User: The target is a DUF2007 domain-containing protein from Bacillota, and the binder is a nanobody, numbered sequentially.

Target sequence: MADQEWVELCQVTTEVEKGLIRSALEPYSIEVIFRSFLPSSVYPGLSPIKVFVPRKDLELARRVLAGNKGESGE

Starting nanobody: QVQLVESGGGLVQAGGSLKVSCAASGRTSSISIMAWFRQAPGKEREFVSGITRDGATLYADSVKGRFTISRDNTKNTVSLQMDSLKPEDTAVYYCAALVVNIGGSGGRNVKIYWGQGTQVTVSS

In silico complex, binder last:
Amino acid sequence: MADQEWVELCQVTTEVEKGLIRSALEPYSIEVIFRSFLPSSVYPGLSPIKVFVPRKDLELARRVLAGNKGESGE
Amino acid sequence: QVQLVESGGGLVQAGGSLKVSCAASGRTSSISIMAWFRQAPGKEREFVSGITRDGATLYADSVKGRFTISRDNTKNTVSLQMDSLKPEDTAVYYCAALVVNIGGSGGRNVKIYWGQGTQVTVSS
Repeated sequence: MADQEWVELCQVTTEVEKGLIRSALEPYSIEVIFRSFLPSSVYPGLSPIKVFVPRKDLELARRVLAGNKGESGE
Repeated sequence: QVQLVESGGGLVQAGGSLKVSCAASGRTSSISIMAWFRQAPGKEREFVSGITRDGATLYADSVKGRFTISRDNTKNTVSLQMDSLKPEDTAVYYCAALVVNIGGSGGRNVKIYWGQGTQVTVSS
């Protein structure tokens, strides 16, 4: 079994949240893919969308979205 | 958690300018993006402009070159300067804040907070 290169960053529930996440990461050249795993016809309003980034970008993506908690110069 | 209050809307002639502002309060240090959306009658709410924590700016194609987003971190305020306004810019403008909770209990959750909206009307 090959290692997964894409890792889960967070979950969103709306297209607005999807768009904002993609837009926040775009300046850093971080690719983003979205996977929905529950059909909306079965679970209306309960279809979370998983947000994946390449493993190499996970730590940077977390810093971009949550900010640094350490000293300057991250 | 986060509260957003828009101001600065109004009536303006086509070709004119208007500035809308959004003041954020509460847990503002957790905001990843502040953004403006707009909704015209009978249409879906659409993205207008956004600004990241690091100051990177984003614009919908329909407003590029006419609108400028800026942020004053000392006042937790985001402003949208709207120039060369057209009747199709008429809408309620909503401020939005994207918060991402990464780490700890509760995990990798994302939440968006919305303001009440401010009306912008562009007359021909």

Every structure and binding effect here comes from computation rather than measurement. What does N109A/I112L, in the nanobody's CDR3, do?

Expert: Predicted binding is essentially unchanged. N109 only grazes the target's Q11, so alanine has little to lose. Leucine at 112 keeps isoleucine's contact with the target's E17 and adds V16, with no net benefit. The starting sequence remains the working design.

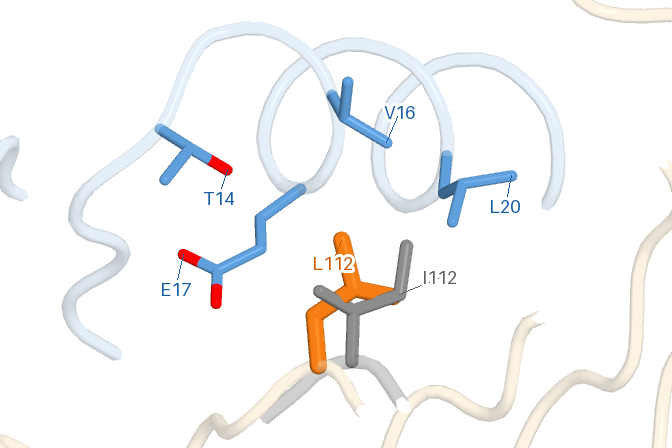
I112L beside target T14, V16, E17 and L20, with the old side chain gray, the new one orange and target residues blue. In every panel, a dashed line is a polar contact in that particular model; the description keeps to bonds found in a majority of the models.

User: What about L58M/L98R, in CDR2 and CDR3?

Expert: The predicted loss is large. L58 originally rests on the target's S23, and L98 on its helical residues E17 and L20. The variant has no reliable binding pose. Burying a charged arginine against L20 could be costly, though the two swaps cannot be separated here.

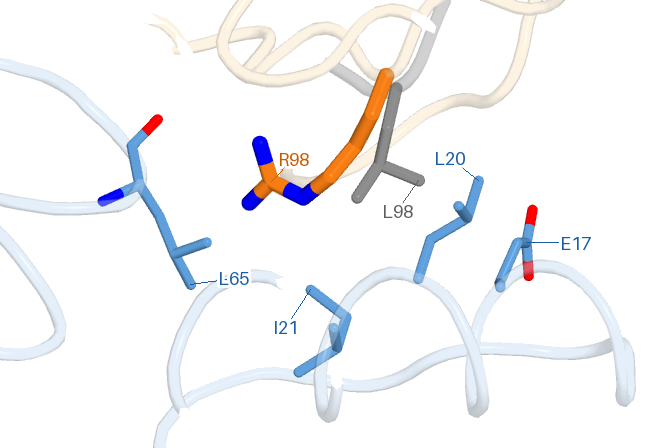
L98R laid onto the earlier pose, with target E17, L20, I21 and L65.

User: And A35Y in CDR1?

Expert: Predicted affinity falls sharply. A35 sits just within reach of the target's L20, and with tyrosine no dependable complex emerges. There is probably too little room for an aromatic ring, so a residue that makes little contact may still need to be small.

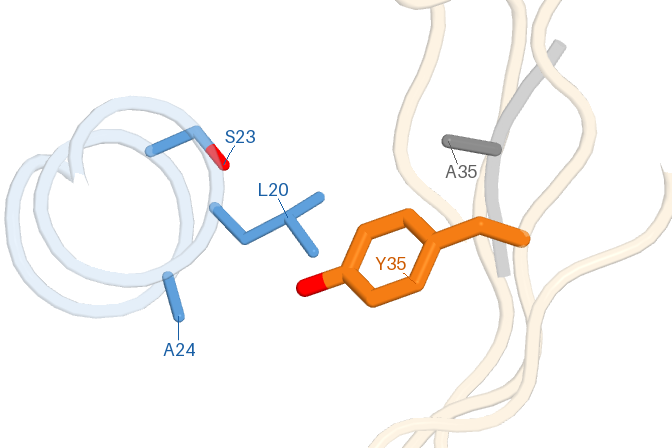
A35Y with target L20, S23 and A24.

User: How does S30G, also in CDR1, fare?

Expert: It leaves predicted binding about the same. S30 has no lasting contact, and glycine merely brushes the target's G67. Elsewhere, the nanobody's R108 loses a backbone hydrogen bond to Q11, apparently at little cost. The swap is not kept.

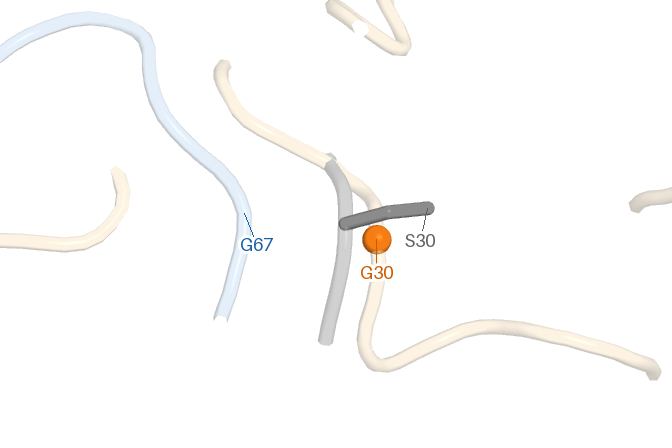
S30G near target G67.

User: What happens with L98G/K111M in CDR3?

Expert: The predicted effect is strongly negative, and the nanobody can no longer be placed with confidence. Glycine removes the side chain that covers the target's E17 and L20, whereas K111 only skims E17. A gap at 98 is the likelier cause, although methionine may contribute.

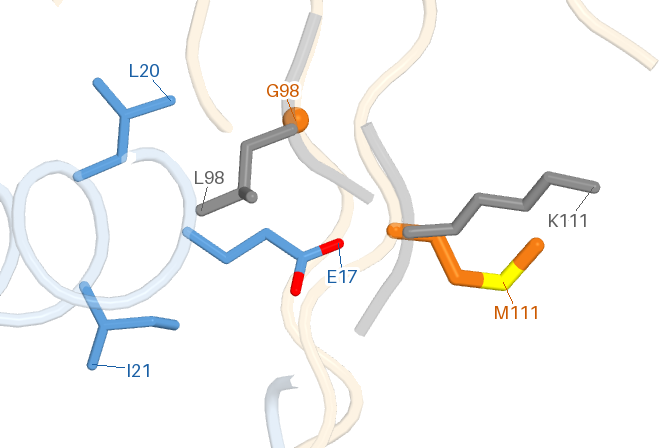
L98G/K111M laid onto the earlier pose, with target E17, L20 and I21.

User: And L98Y/I112N, in the same loop?

Expert: Predicted binding is greatly reduced. Both original residues lie against the target's E17, with L98 also on L20, and their replacements yield no trustworthy pose. Tyrosine may be too bulky and asparagine too short and polar. Together with the arginine and glycine designs, this suggests that 98 needs a medium-sized aliphatic side chain, though each design carries a second swap.

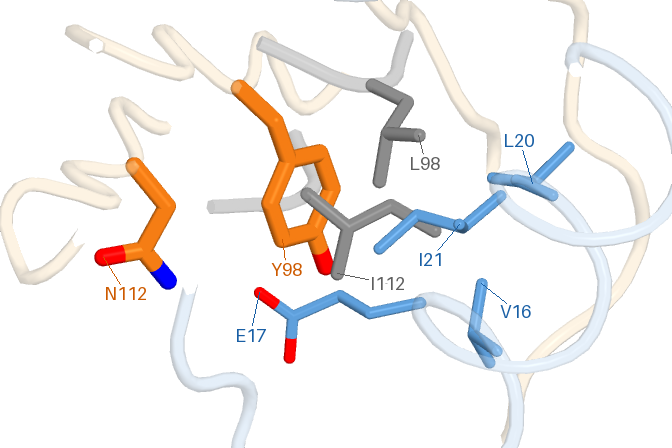
L98Y/I112N with target V16, E17, L20 and I21.

User: What does R53G/V100L do across CDR2 and CDR3?

Expert: It brings a large predicted loss. R53 lies against the target's G67 and V100 against L65, where a helix gives way to a loop. The variant's pose is too uncertain to read. Glycine could remove support and loosen CDR2, or leucine could crowd L65.

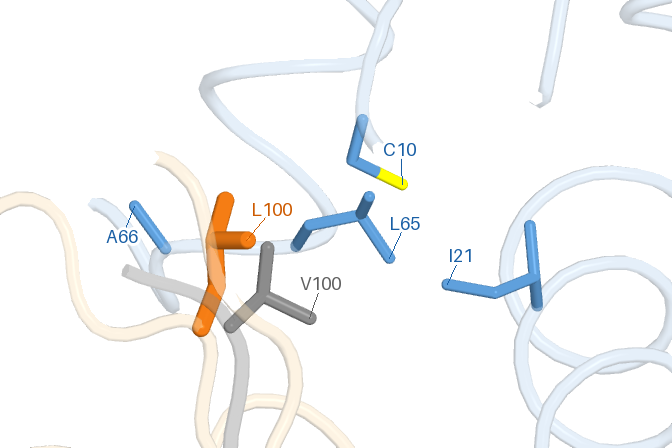
V100L with target C10, I21, L65 and A66.

User: How about G103S/I112A in CDR3?

Expert: Predicted affinity falls, and no convincing pose remains. G103 has no consistent target contact, while I112 leans on the target's E17. Alanine may be too short to cover that spot, but replacing glycine could also restrict the loop's shape.

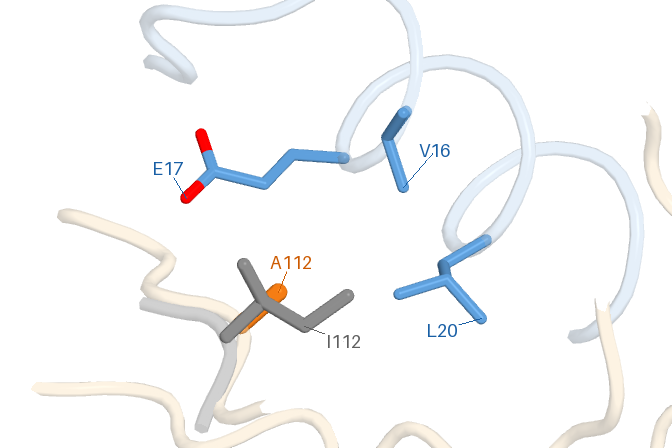
I112A with target V16, E17 and L20.

User: What about I112E alone?

Expert: The predicted effect is negative. Isoleucine's packing against the target's E17 gives way to an uncertain pose. Glutamate would put one negative charge beside another, so repulsion is a reasonable explanation. The working design is still the starting sequence.

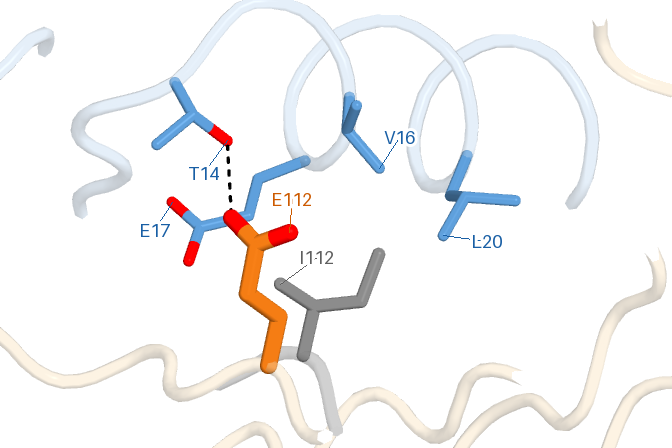
I112E with target T14, V16, E17 and L20.

User: What comes of G107I/K111E in CDR3?

Expert: Predicted affinity rises, and this becomes the working design. G107 has no stable contact, but isoleucine reaches the target's strand residues L9 and C10, along with R62 and L65. Position 111 only grazes E17, as either lysine or glutamate.

The pose shifts, bringing the nanobody's V100 onto A66. Its D54 loses a hydrogen bond to Y28, and its R108 loses both packing on C10 and the backbone bond to Q11. Covering a largely hydrophobic patch with I107 plausibly outweighs these losses, but neither swap is isolated.

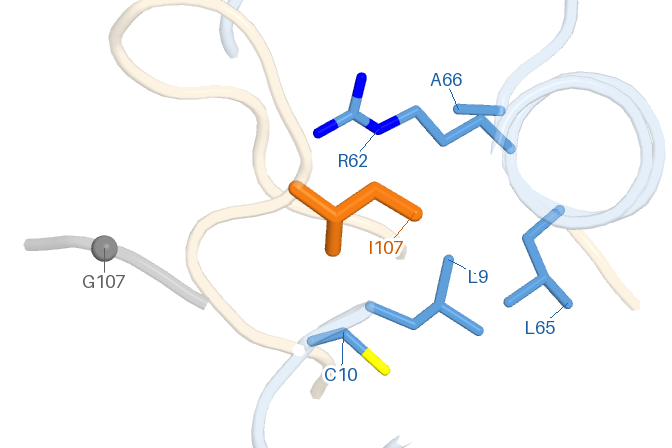
G107I with the old binder laid onto the new pose, showing target L9, C10, R62, L65 and A66.

User: From there, what does D54Y/L98R do in CDR2 and CDR3?

Expert: Predicted binding is severely reduced. D54 is only loosely near the target's Y28, R63 and V64, while L98 still covers E17 and L20. The variant has no credible pose. L98R now appears in two large predicted losses with different partner swaps, which points to arginine fitting poorly despite the nearby acidic E17.

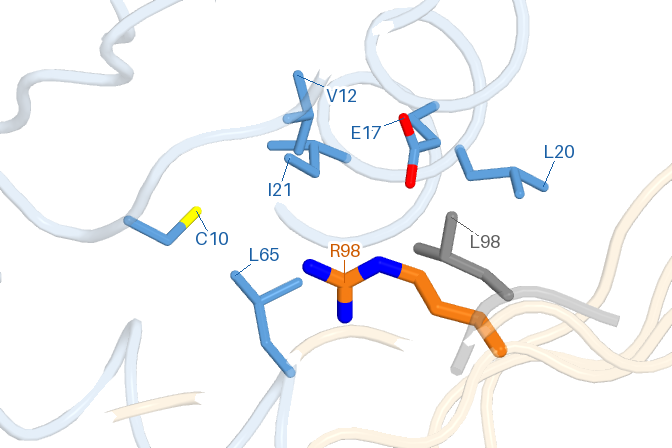
L98R with target C10, V12, E17, L20, I21 and L65.

User: And S32V/V110T, in CDR1 and CDR3?

Expert: The pair gives a predicted loss. Valine at 32 still touches the target's L65 but cannot make serine's hydrogen bond to its backbone. At 110, packing on V12 and E17 is traded for a threonine hydrogen bond to E17.

The nanobody's D54 regains its bond to Y28, but F47 loses contact with L20, L98 with E17, and V100 with A66. The new polar contacts seem not to repay the lost packing.

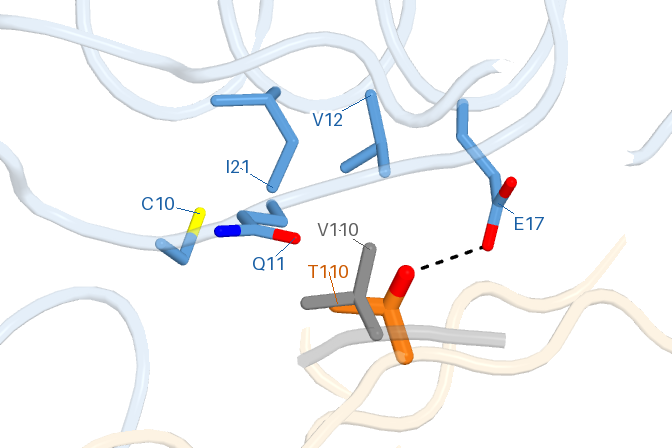
V110T with target C10, Q11, V12, E17 and I21.

User: What about S32A/I102V, in those same loops?

Expert: Predicted binding is improved, and both swaps enter the working design. A32 keeps the contact with the target's L65 while giving up serine's hydrogen bond. I102 brushes A66, E71 and G73, and the shorter valine brushes only A66.

The nanobody's R53 now bonds to the L65 backbone and rests on G67, and D54 bonds to Y28. A small residue at 32 may let R53 take over serine's role, though the credit cannot be divided between the swaps.

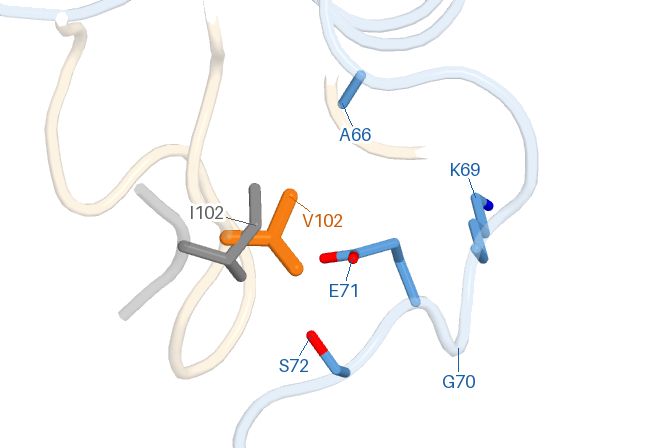
I102V with target A66, K69, G70, E71 and S72.

User: How does I112H in CDR3 fare?

Expert: It gives a predicted gain and is carried forward. Isoleucine now sits on the target's V16 and E17. Histidine keeps both contacts, reaches T14 and hydrogen-bonds to E17. Its ring seems to combine packing with a hydrogen bond donor, where leucine offers only packing, glutamate brings a like charge, and alanine and asparagine are smaller.

Elsewhere, the nanobody's I33 gains S23 and L58 gains E26. Its framework residues F37 and F47 lose V16 and L20 respectively, and S105 loses a backbone hydrogen bond to R62.

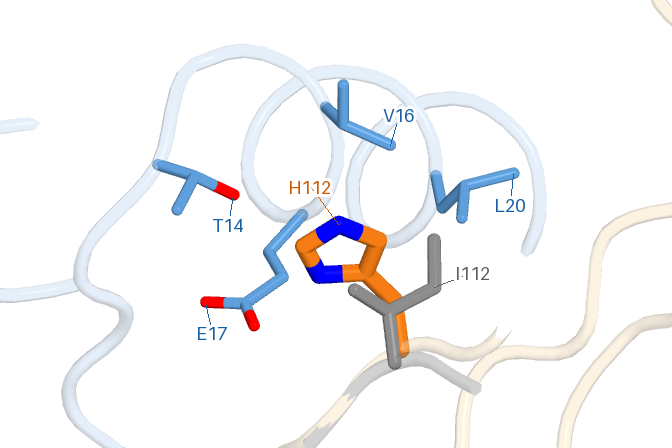
I112H with target T14, V16, E17 and L20.

User: What does L58K do in CDR2?

Expert: Predicted affinity stays about level, so leucine is retained. L58 lies across the target's S23, E26 and P27. Lysine keeps the first two and forms a salt bridge with E26, but loses P27. The charge pair may only just offset the lost packing and the cost of shedding water.

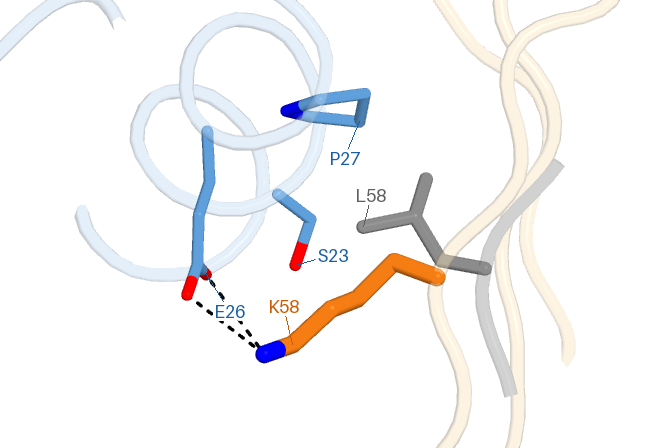
L58K with target S23, E26 and P27.

User: And D54E, in the same loop?

Expert: The predicted effect is neutral. In the current pose D54 only skims the target's Y28, and glutamate does the same. The longer side chain keeps the charge and finds no new partner, so the working design keeps aspartate.

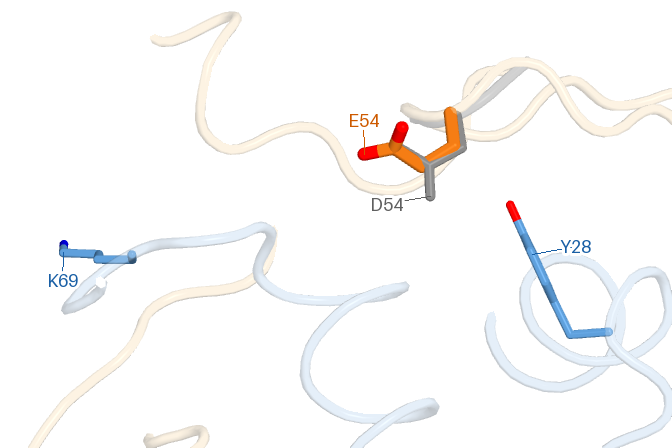
D54E with target Y28 and K69.

User: What happens with G106V in CDR3?

Expert: Predicted binding is effectively unchanged, and the swap is set aside. Glycine and valine alike make only glancing contact with the target's R62. Unlike I107 next door, V106 finds no patch to cover, suggesting that hydrophobic bulk helps only where it reaches the target.

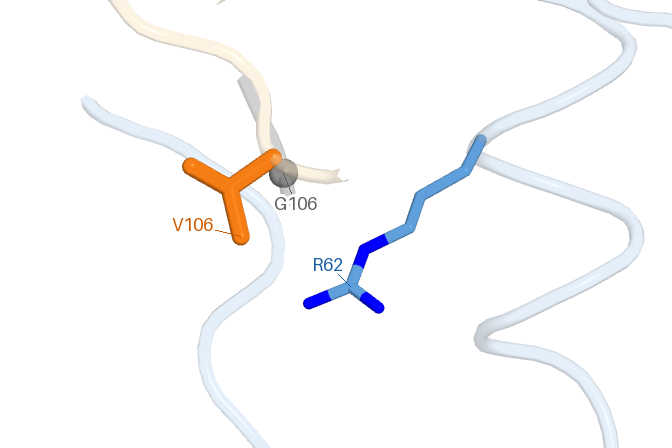
G106V near target R62.

User: How about I33F in CDR1?

Expert: The predicted effect is positive, and F33 joins the working design. Phenylalanine touches the same target residues as isoleucine: L20, S23 and A24, on one face of a helix. The nanobody's T52 gains packing on Y28, while L58 loses P27 and L98 loses E17. The broad ring may cover the helix more fully, though the contacts alone do not settle the reason.

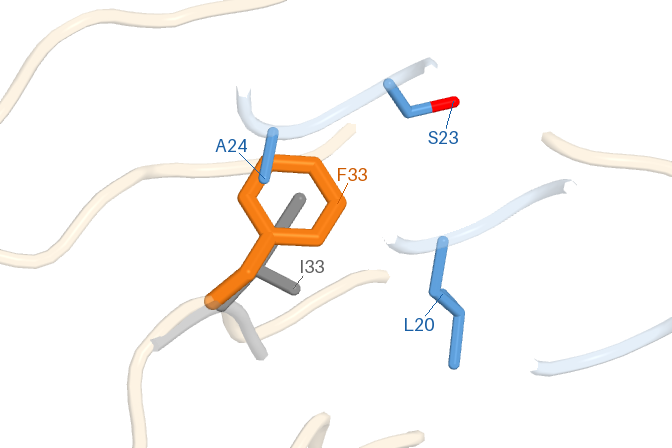
I33F with target L20, S23 and A24.

User: What does A32W/E111K do in CDR1 and CDR3?

Expert: Predicted affinity falls steeply. Tryptophan extends alanine's contact with the target's L65 to A66 and G67, while 111 still just grazes E17. The nanobody's V110 gains I21, but R53 loses its bond to the L65 backbone and V102 loses A66. The large ring probably displaces useful neighbors, although the charge reversal at 111 may also matter. Neither swap is kept.

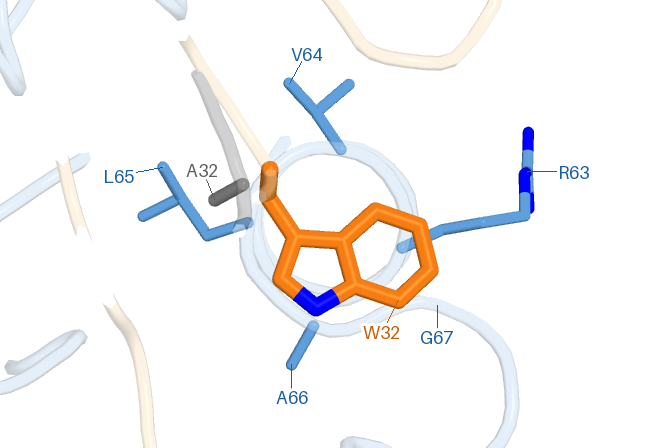
A32W with target R63, V64, L65, A66 and G67.

User: Which design comes out best overall?

Expert: The working design with S32A/I33F/I102V/G107I/K111E/I112H. It shows a large predicted gain over the start, and its interface is modelled with confidence.

Final nanobody: QVQLVESGGGLVQAGGSLKVSCAASGRTSSIAFMAWFRQAPGKEREFVSGITRDGATLYADSVKGRFTISRDNTKNTVSLQMDSLKPEDTAVYYCAALVVNVGGSGIRNVEHYWGQGTQVTVSS

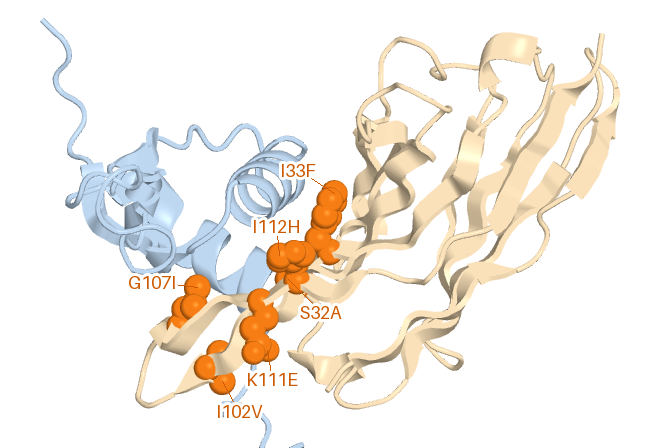
The whole final complex, with the target pale blue, the nanobody pale orange and side chains that differ from the start as orange spheres.

User: What does this target want from a binder?

Expert: The predictions favor close, mostly hydrophobic coverage of the target helix running through V16, L20 and A24. The nanobody supplies an aromatic F33 over L20, S23 and A24, an aliphatic L98 against L20 and I21, and framework residues F37 and W114 on L20 and V16. H112 adds both packing and a hydrogen bond to the target's E17.

They also favor aliphatic side chains around the target's L65 and nearby strand: I107 on L9, C10 and L65, V110 on C10, V12 and E17, and V100 on L65 and A66. A small residue at 32 appears to leave room for R53 to bond to the L65 backbone. At the edge, the nanobody's T52 hydrogen-bonds to Y28, while modest changes at 30, 54, 106 and 109, or lysine at 58, make little predicted difference.

The predictions argue against tyrosine at 35 and an acid at 112. With less certainty, because the swaps come in pairs, they disfavor bulk at 32, threonine at 110, and arginine, glycine or tyrosine at 98. An extra contact or salt bridge seems to pay only when it adds more than it displaces.